Student: The target is a bacterial RNase H type-1 domain-containing protein: MAGDPGREWLLMVDGAARGNPGEAGCGAVICNETGAVAEEVCHYLGRATNNVAEYEALLVGLEGVLRLGGRRLRIQSDSELLVRQLTGQYRVRDEKLKKLYGKAVSLLRRLDAYRIIHVPREQNRMADRLANRAIDSALKKRAPQRES

The starting minibinder is: QEENEEENEELEEEIIEEFKKDKKLRKLLRAIATGKLYGGGSVILIFESAEAAFIFYANVIEYVPFDESKLSKEEKKLLKKFKKLFKKFDKLQ

Predicted complex (target, then binder):
């Protein structure tokens, strides 16, 4: 059964870092064209900056959307820098971000259409929880004995 | 300092106007950015302004891999022109 081929999917992404750089994670929520949550992704990133974590969240989200067959996509992020760099409002100058930017554009051009919007943090809480869950889970596994 | 910012804005506008006027350049940059240069990609790119398109293409040319050996001599000249434009633009920032 085919849905409306012109209807867009929704991707919500967020990166989290405990310090800049610090312990970092990323989260993505993928909603299909019917509005249902098709997939939730989170990854622990080790130590990274906030901006690196935001880009990593976008990458894992885009890979998921493409794998699931999404072709028209609305992307939400609470990162003003990520949105401005990908919409042509900011030049990308940081060496790590250059590489992540290149990967992001390479994935985006595989879609039929996309738009990237900035949303307030309060409207991005699902992705934020996933990113923080990834950090918390990883830290629990690694250092349960540090009890000062 | 306000006087220098006003001169830079005027020079930026001149660069953007030259970019806007060059339809062959913009067609090439769109083909590179969408992947259509190699028969791939169908994405539609929409920009809020000519400056946004210019900055996006500058980022793409520098950071998204593509095979320059497949460009014609004319296309290589257009790309060289664009690289000069965005390096000039970057110096005004």
């Amino acid at each position: 059964m085919a849905g409306d081929p012109g209807r867009e999917w929704l991707l919500m992404v967020d990166g989290a870092a405990r310090g800049n750089p610090g312990e970092a994670g990323c989260g993505a929520v993928i909603c299909n064209e019917t509005g249902a949550v098709a997939e939730e992704v989170c990854h622990y990133l080790g130590r990274a900056t906030n901006n690196v974590a935001e880009y990593e969240a976008l990458l894992v989200g885009l890979e998921g959307v493409l794998r699931l067959g999404g072709r028209r996509l609305r992307i939400q992020s609470d990162s003003e820098l990520l949105v401005r760099q990908l919409t042509g409002q900011y030049r990308v100058r940081d060496e790590k971000l250059k590489k992540l930017y290149g990967k992001a554009v390479s994935l985006l051009r595989r879609l039929d259409a996309y738009r990237i919007i900035h949303v307030p943090r309060e409207q991005n809480r699902m992705a934020d929880r996933l990113a923080n869950r990834a950090i918390d889970s990883a830290l629990k596994k690694r250092a349960p004995q540090r009890e000062s | 300092q306000e006087e220098n910012e006003e001169e830079n804005e005027e020079l930026e506008e001149e660069i953007i106007e030259e970019f806007k006027k060059d339809k062959k350049l913009r067609k090439l940059l769109r083909a590179i950015a969408t992947g259509k240069l190699y028969g791939g990609g169908s994405v539609i790119l929409i920009f809020e302004s000519a400056e946004a398109a210019f900055i996006f293409y500058a980022n793409v040319i520098e950071y998204v891999p593509f095979d320059e050996s497949k460009l014609s001599k004319e296309e290589k000249k257009l790309l060289k022109k664009f690289k000069k434009l965005f390096k000039k633009f970057d110096k005004l920032q």

Tutor: All structures and binding outcomes here are computed, not measured.

Student: The first step is I32M+A33E. Binder Ile32 makes a backbone hydrogen bond to target Arg109, which binder Ala33 only grazes. What happens?

Tutor: The variant is predicted to bind far more weakly, and the start remains the running best. No reliable pose emerges, and neither edit can be blamed individually.

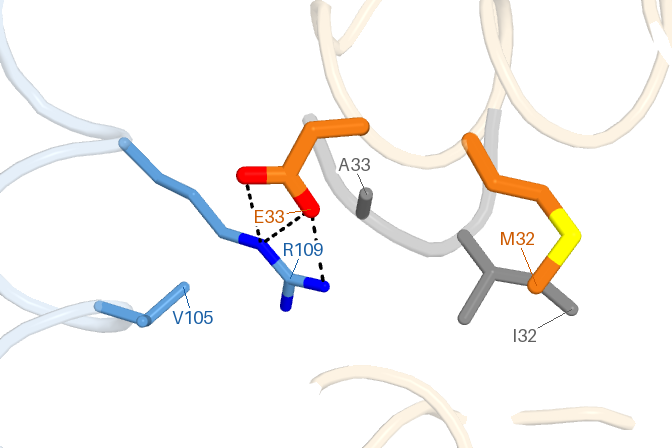
I32M+A33E near target Val105 and Arg109, with old side chains gray, new ones orange and target residues blue. Here and below, any dashes link polar atoms that lie close in one sampled model; only those that persist from model to model count as bonds in the text.

Student: What about D90G? Binder Asp90, in helix 4, forms salt bridges with target Arg91 and Arg93.

Tutor: It is predicted to be strongly deleterious, leaving the binder's placement uncertain. Glycine removes the charge that complements those arginines and may also loosen the helix.

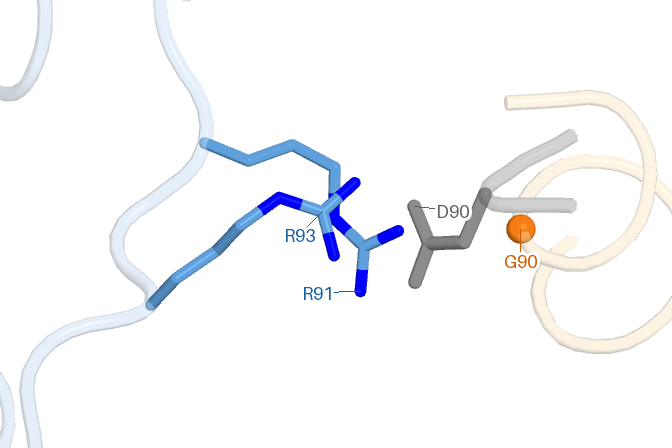
D90G with target Arg91 and Arg93.

Student: Next is A33F+T34D. Binder Ala33 and Thr34 both just brush target Arg109.

Tutor: The pair is predicted to be neutral and is not kept. Phe33 lies against target Val105 and Arg109, with a backbone hydrogen bond to the latter, while Asp34 stays peripheral. Binder Ser42, Val43 and Ala52 lose contacts, which may cancel the gain.

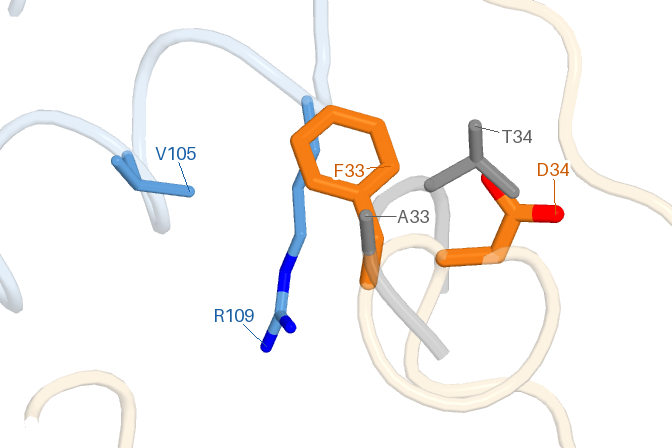
A33F+T34D beside target Val105 and Arg109.

Student: And D90W, replacing the binder aspartate that pairs with target Arg91 and Arg93?

Tutor: That is expected to be a weaker binder. Tryptophan rests on target Arg91, but the salt bridges disappear and binder Ala52 and Ile55 lose packing. A large ring seems only a partial substitute for negative charge.

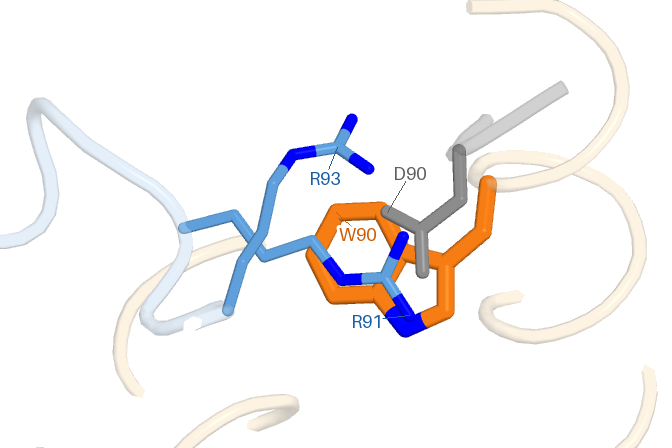
D90W next to target Arg91 and Arg93.

Student: F56L+Y63P changes helix 3. Binder Phe56 skims target Leu86, Gly88, Tyr101 and Tyr114. Binder Tyr63 hydrogen-bonds to the backbone of target Val92 and packs against Val92, Lys98 and Tyr101.

Tutor: It scores far below the running best, with no dependable pose. Proline could disrupt the helix, though this pair cannot establish that.

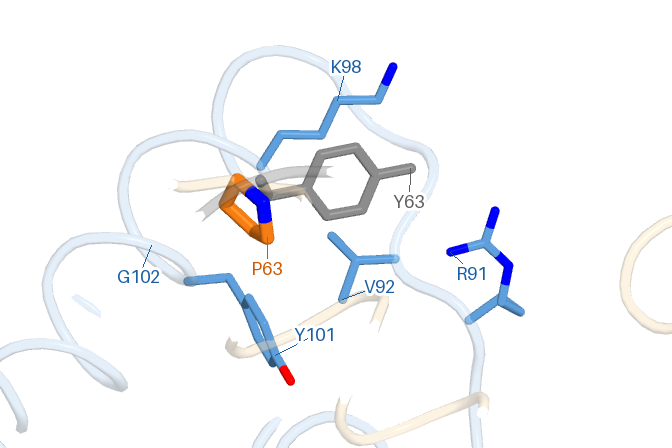
Y63P laid onto the earlier design's pose, with target Val92, Lys98 and Tyr101.

Student: How does I55K fare? Binder Ile55 sits against the target loop at Gly88, Tyr90 and Arg91.

Tutor: Predicted binding is much weaker, and the complex is poorly defined. Lysine would exchange a hydrophobic contact for positive charge beside target Arg91, a plausible source of repulsion.

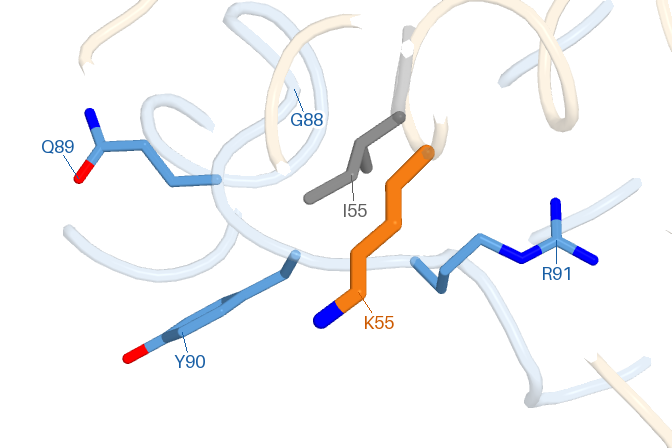
I55K at target Gly88, Tyr90 and Arg91.

Student: I55F+D90T alters both that loop contact and the binder's salt bridges to target Arg91 and Arg93.

Tutor: Together they are predicted to be strongly deleterious, giving no trustworthy arrangement. Losing the aspartate was already costly, so this says little about phenylalanine.

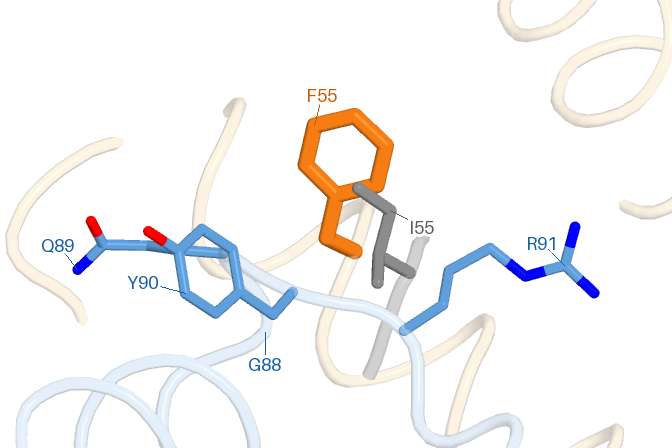
I55F near target Gly88, Tyr90 and Arg91.

Student: Now N59D. Binder Asn59 hydrogen-bonds to target Arg91 and the backbones of Tyr90 and Val92, and packs against Arg91, Val92 and Tyr101.

Tutor: This is predicted to bind more tightly and becomes the running best. Asp59 keeps that packing and the Val92 bond, loses the Tyr90 bond, and forms a salt bridge with target Arg91. The charge pairing probably helps, as may binder Phe56 settling against target Leu86 and Val105.

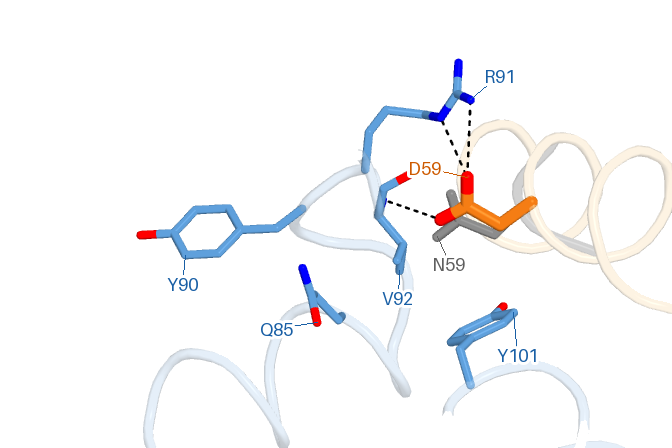
N59D among target Tyr90, Arg91, Val92 and Tyr101.

Student: What of Y63N? Binder Tyr63 now hydrogen-bonds to target Arg91 as well as the Val92 backbone, and still lies against Val92, Lys98 and Tyr101.

Tutor: It is expected to be a stronger binder and is carried forward with N59D. Asn63 touches only target Lys98, but binder Glu62 gains a salt bridge to that lysine, and binder Ala58 meets target Arg91. The smaller side chain may let its neighbours fit better.

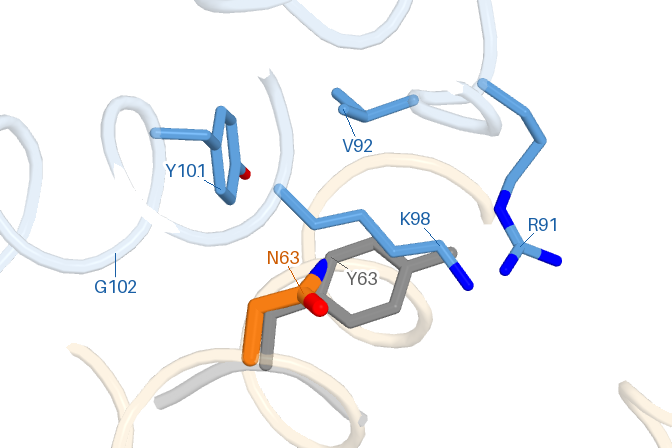
Y63N with target Arg91, Val92, Lys98 and Tyr101.

Student: Then comes E62L, where binder Glu62 has salt bridges to target Arg91 and Lys98.

Tutor: It scores about level with the running best, which stays. Leu62 hardly reaches target Arg91, so those bridges appear replaceable. New packing may compensate, from binder Asn63 on target Tyr101 and binder Phe86 on target Arg91.

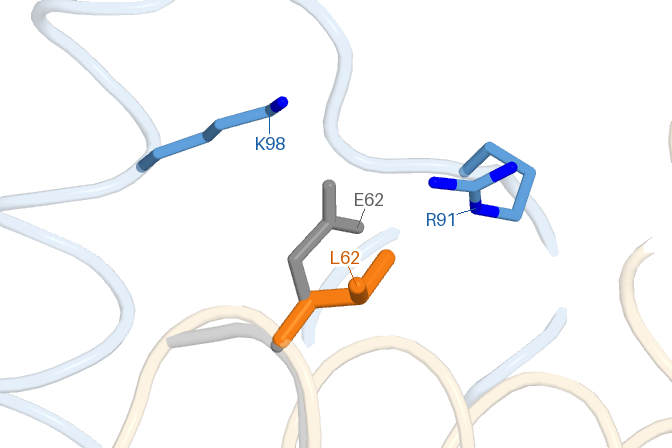
E62L facing target Arg91 and Lys98.

Student: In V60S+N63V, binder Val60 starts in light contact with target Tyr101 and Val105, and binder Asn63 against target Lys98.

Tutor: The result is expected to be a far weaker binder, without a convincing pose. Serine might weaken the hydrophobic core, or branched valine might fit poorly at the helix end. The effects cannot be separated.

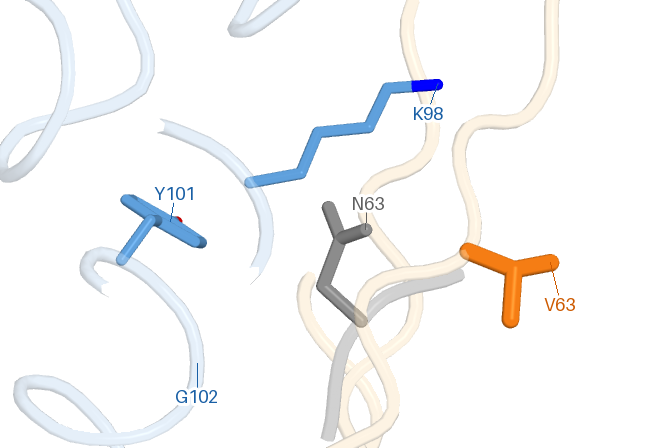
N63V near target Lys98, Tyr101 and Gly102.

Student: And L45P? Binder Leu45, in a loop, leans on target Tyr114.

Tutor: Proline is predicted to be deleterious. It still touches the tyrosine, but binder Val43 shifts from target Arg109, Leu111 and Asp112 toward Ala113. The constrained backbone probably repositions the loop.

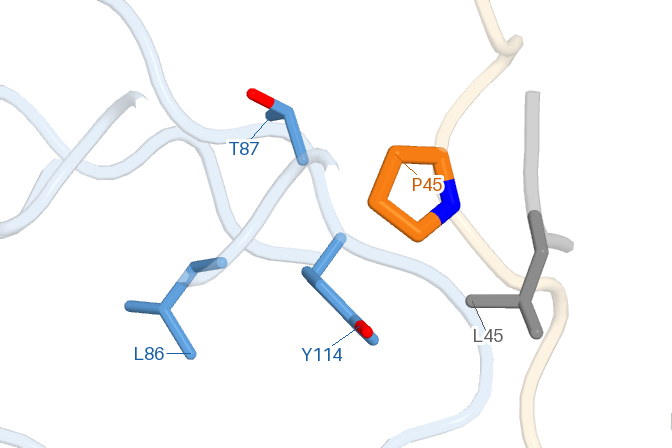
L45P with target Leu86, Thr87 and Tyr114, the old binder laid onto the new pose.

Student: I44K+D59N is next. Binder Ile44 shares a backbone-to-backbone hydrogen bond with target Asp112. Binder Asp59 has its salt bridge to target Arg91, its Val92 backbone bond, and packing that extends to Tyr101.

Tutor: This scores above the running best and replaces it, so I44K and Y63N go forward with Asn59 restored. Lys44 keeps the backbone bond, and Asn59 recovers its original hydrogen bonds. Lysine might be attracted to target Asp112, but no salt bridge appears. Since N59D helped earlier and these edits come together, neither earns sole credit.

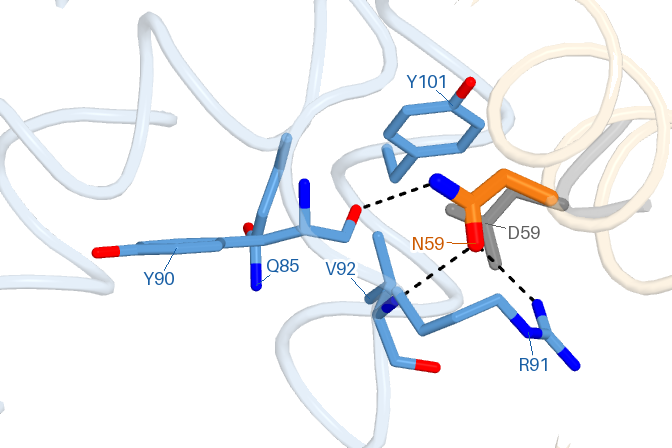
D59N amid target Tyr90, Arg91, Val92 and Tyr101.

Student: What does L45E do, at the binder leucine resting on target Tyr114?

Tutor: It is predicted to bind far more weakly. Glu45 finds no lasting contact, and binder Val43 comes away from target Arg109, Leu111 and Tyr114. A charged group likely cannot support this hydrophobic cluster.

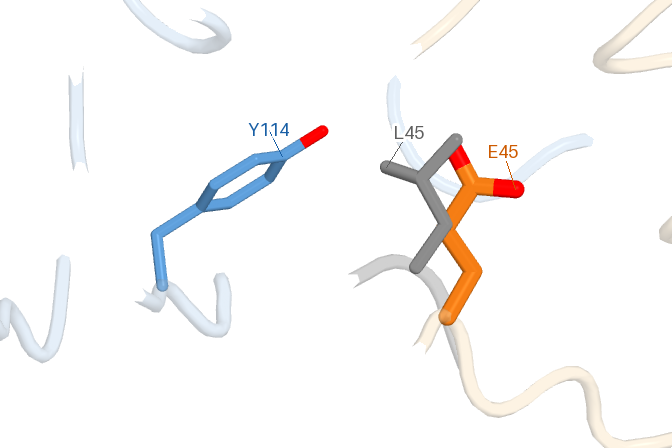
L45E beside target Tyr114.

Student: How about F56Q? Binder Phe56 currently packs against target Leu86.

Tutor: That scores below the running best. Gln56 hydrogen-bonds to the backbones of target Leu86 and Gly88, but those bonds probably do not repay the lost aromatic packing and the cost of shedding water.

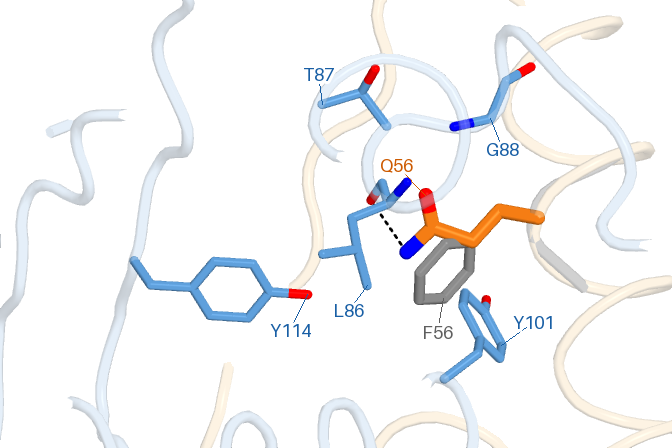
F56Q with target Leu86, Gly88 and Tyr101.

Student: Now V43N+I55Q. Binder Val43 touches target Arg109, Leu111, Asp112 and Tyr114, while binder Ile55 covers target Gly88, Tyr90 and Arg91.

Tutor: The combination is expected to be a weaker binder. Asn43 hydrogen-bonds to the backbone of target Leu108, and Gln55 to those of Gly88 and Gln89. However, binder Lys44 loses its bond to target Asp112, and binder Leu45 leaves target Tyr114. The polar pair seems to unseat the loop, though each edit's share is unknown.

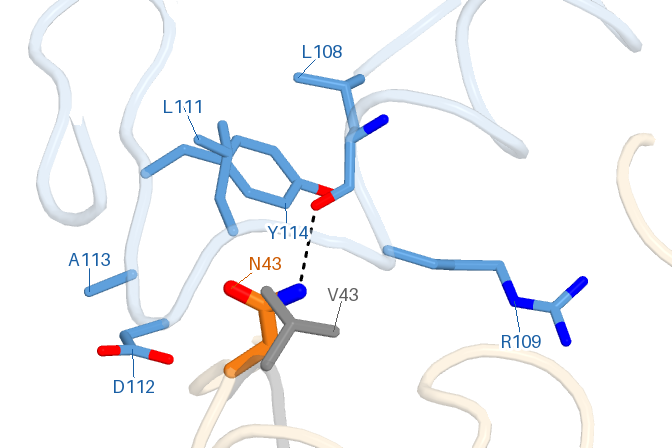
V43N near target Leu108, Arg109, Leu111 and Tyr114.

Student: With L45F, the binder leucine against target Tyr114 becomes aromatic. What follows?

Tutor: The edit is predicted to be neutral and is not adopted. Phe45 preserves that contact, although binder Lys44 loses its backbone bond and binder Phe56 leaves target Leu86. Hydrophobic character seems to suffice, with extra bulk adding nothing.

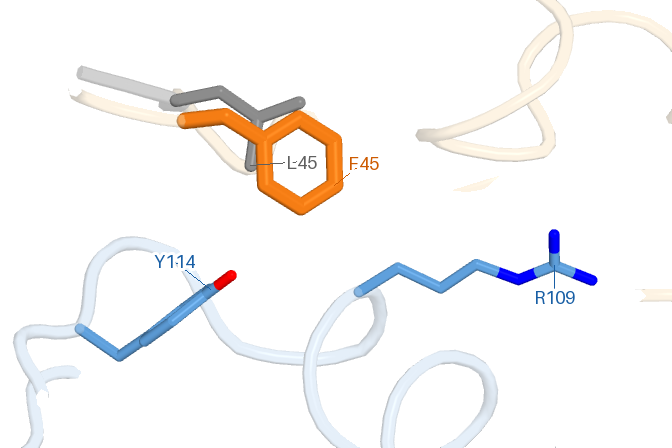
L45F alongside target Arg109 and Tyr114.

Student: And E62N, at the binder glutamate bridging target Arg91 and Lys98?

Tutor: It scores far below the running best. Asn62 has no stable partner, binder Asn59 loses its hydrogen bond to target Arg91, and binder Ala58 loses its packing there. Leucine was tolerated, so lost charge alone cannot explain this. Asparagine favors helices less than either residue and may unsettle helix 3.

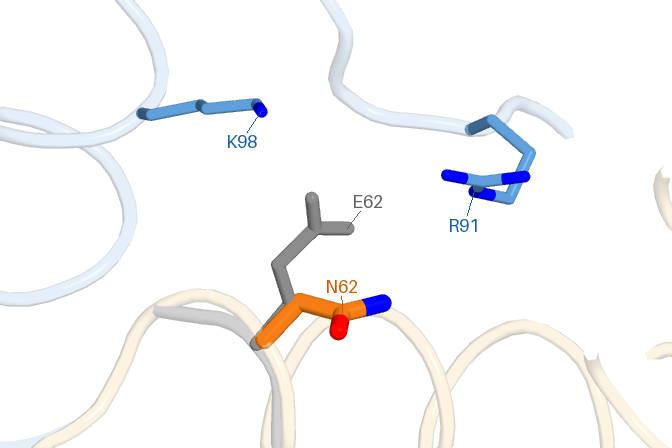
E62N with target Arg91 and Lys98.

Student: Which design is best overall?

Tutor: The one carrying I44K+Y63N. It is predicted to bind far more tightly than the start, with a confidently modelled interface: QEENEEENEELEEEIIEEFKKDKKLRKLLRAIATGKLYGGGSVKLIFESAEAAFIFYANVIENVPFDESKLSKEEKKLLKKFKKLFKKFDKLQ

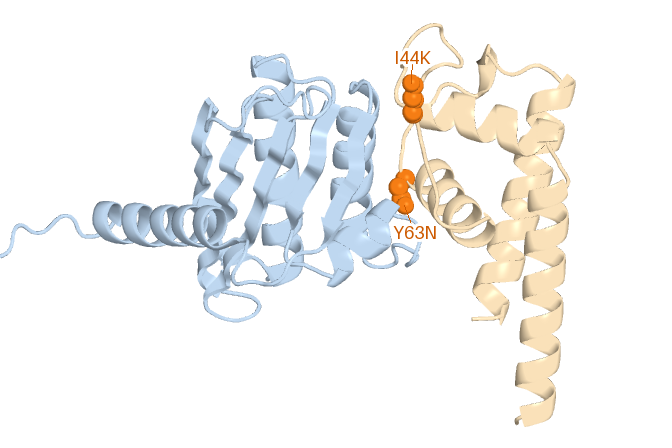
The whole final complex, with the target pale blue, the binder pale orange and side chains differing from the start as orange spheres.

Student: So what does this target want from a binder?

Tutor: Around target Arg91, the predictions favor a hydrophobic binder Ile55, an acidic Asp90, and asparagine or aspartate at 59 to hydrogen-bond with the target's loop backbone. Binder position 62 accepts glutamate or leucine, asparagine is preferred to tyrosine at 63, and phenylalanine to glutamine at 56, against target Leu86.

Around target Tyr114, they favor binder Val43 and leucine or phenylalanine at 45. Between them, lysine at 44 is compatible with the backbone bond to target Asp112.

They disfavor lysine at binder position 55, glycine or tryptophan at 90, proline or glutamate at 45, and asparagine at 62. Trading hydrophobic packing for extra hydrogen bonds is also predicted to weaken binding here.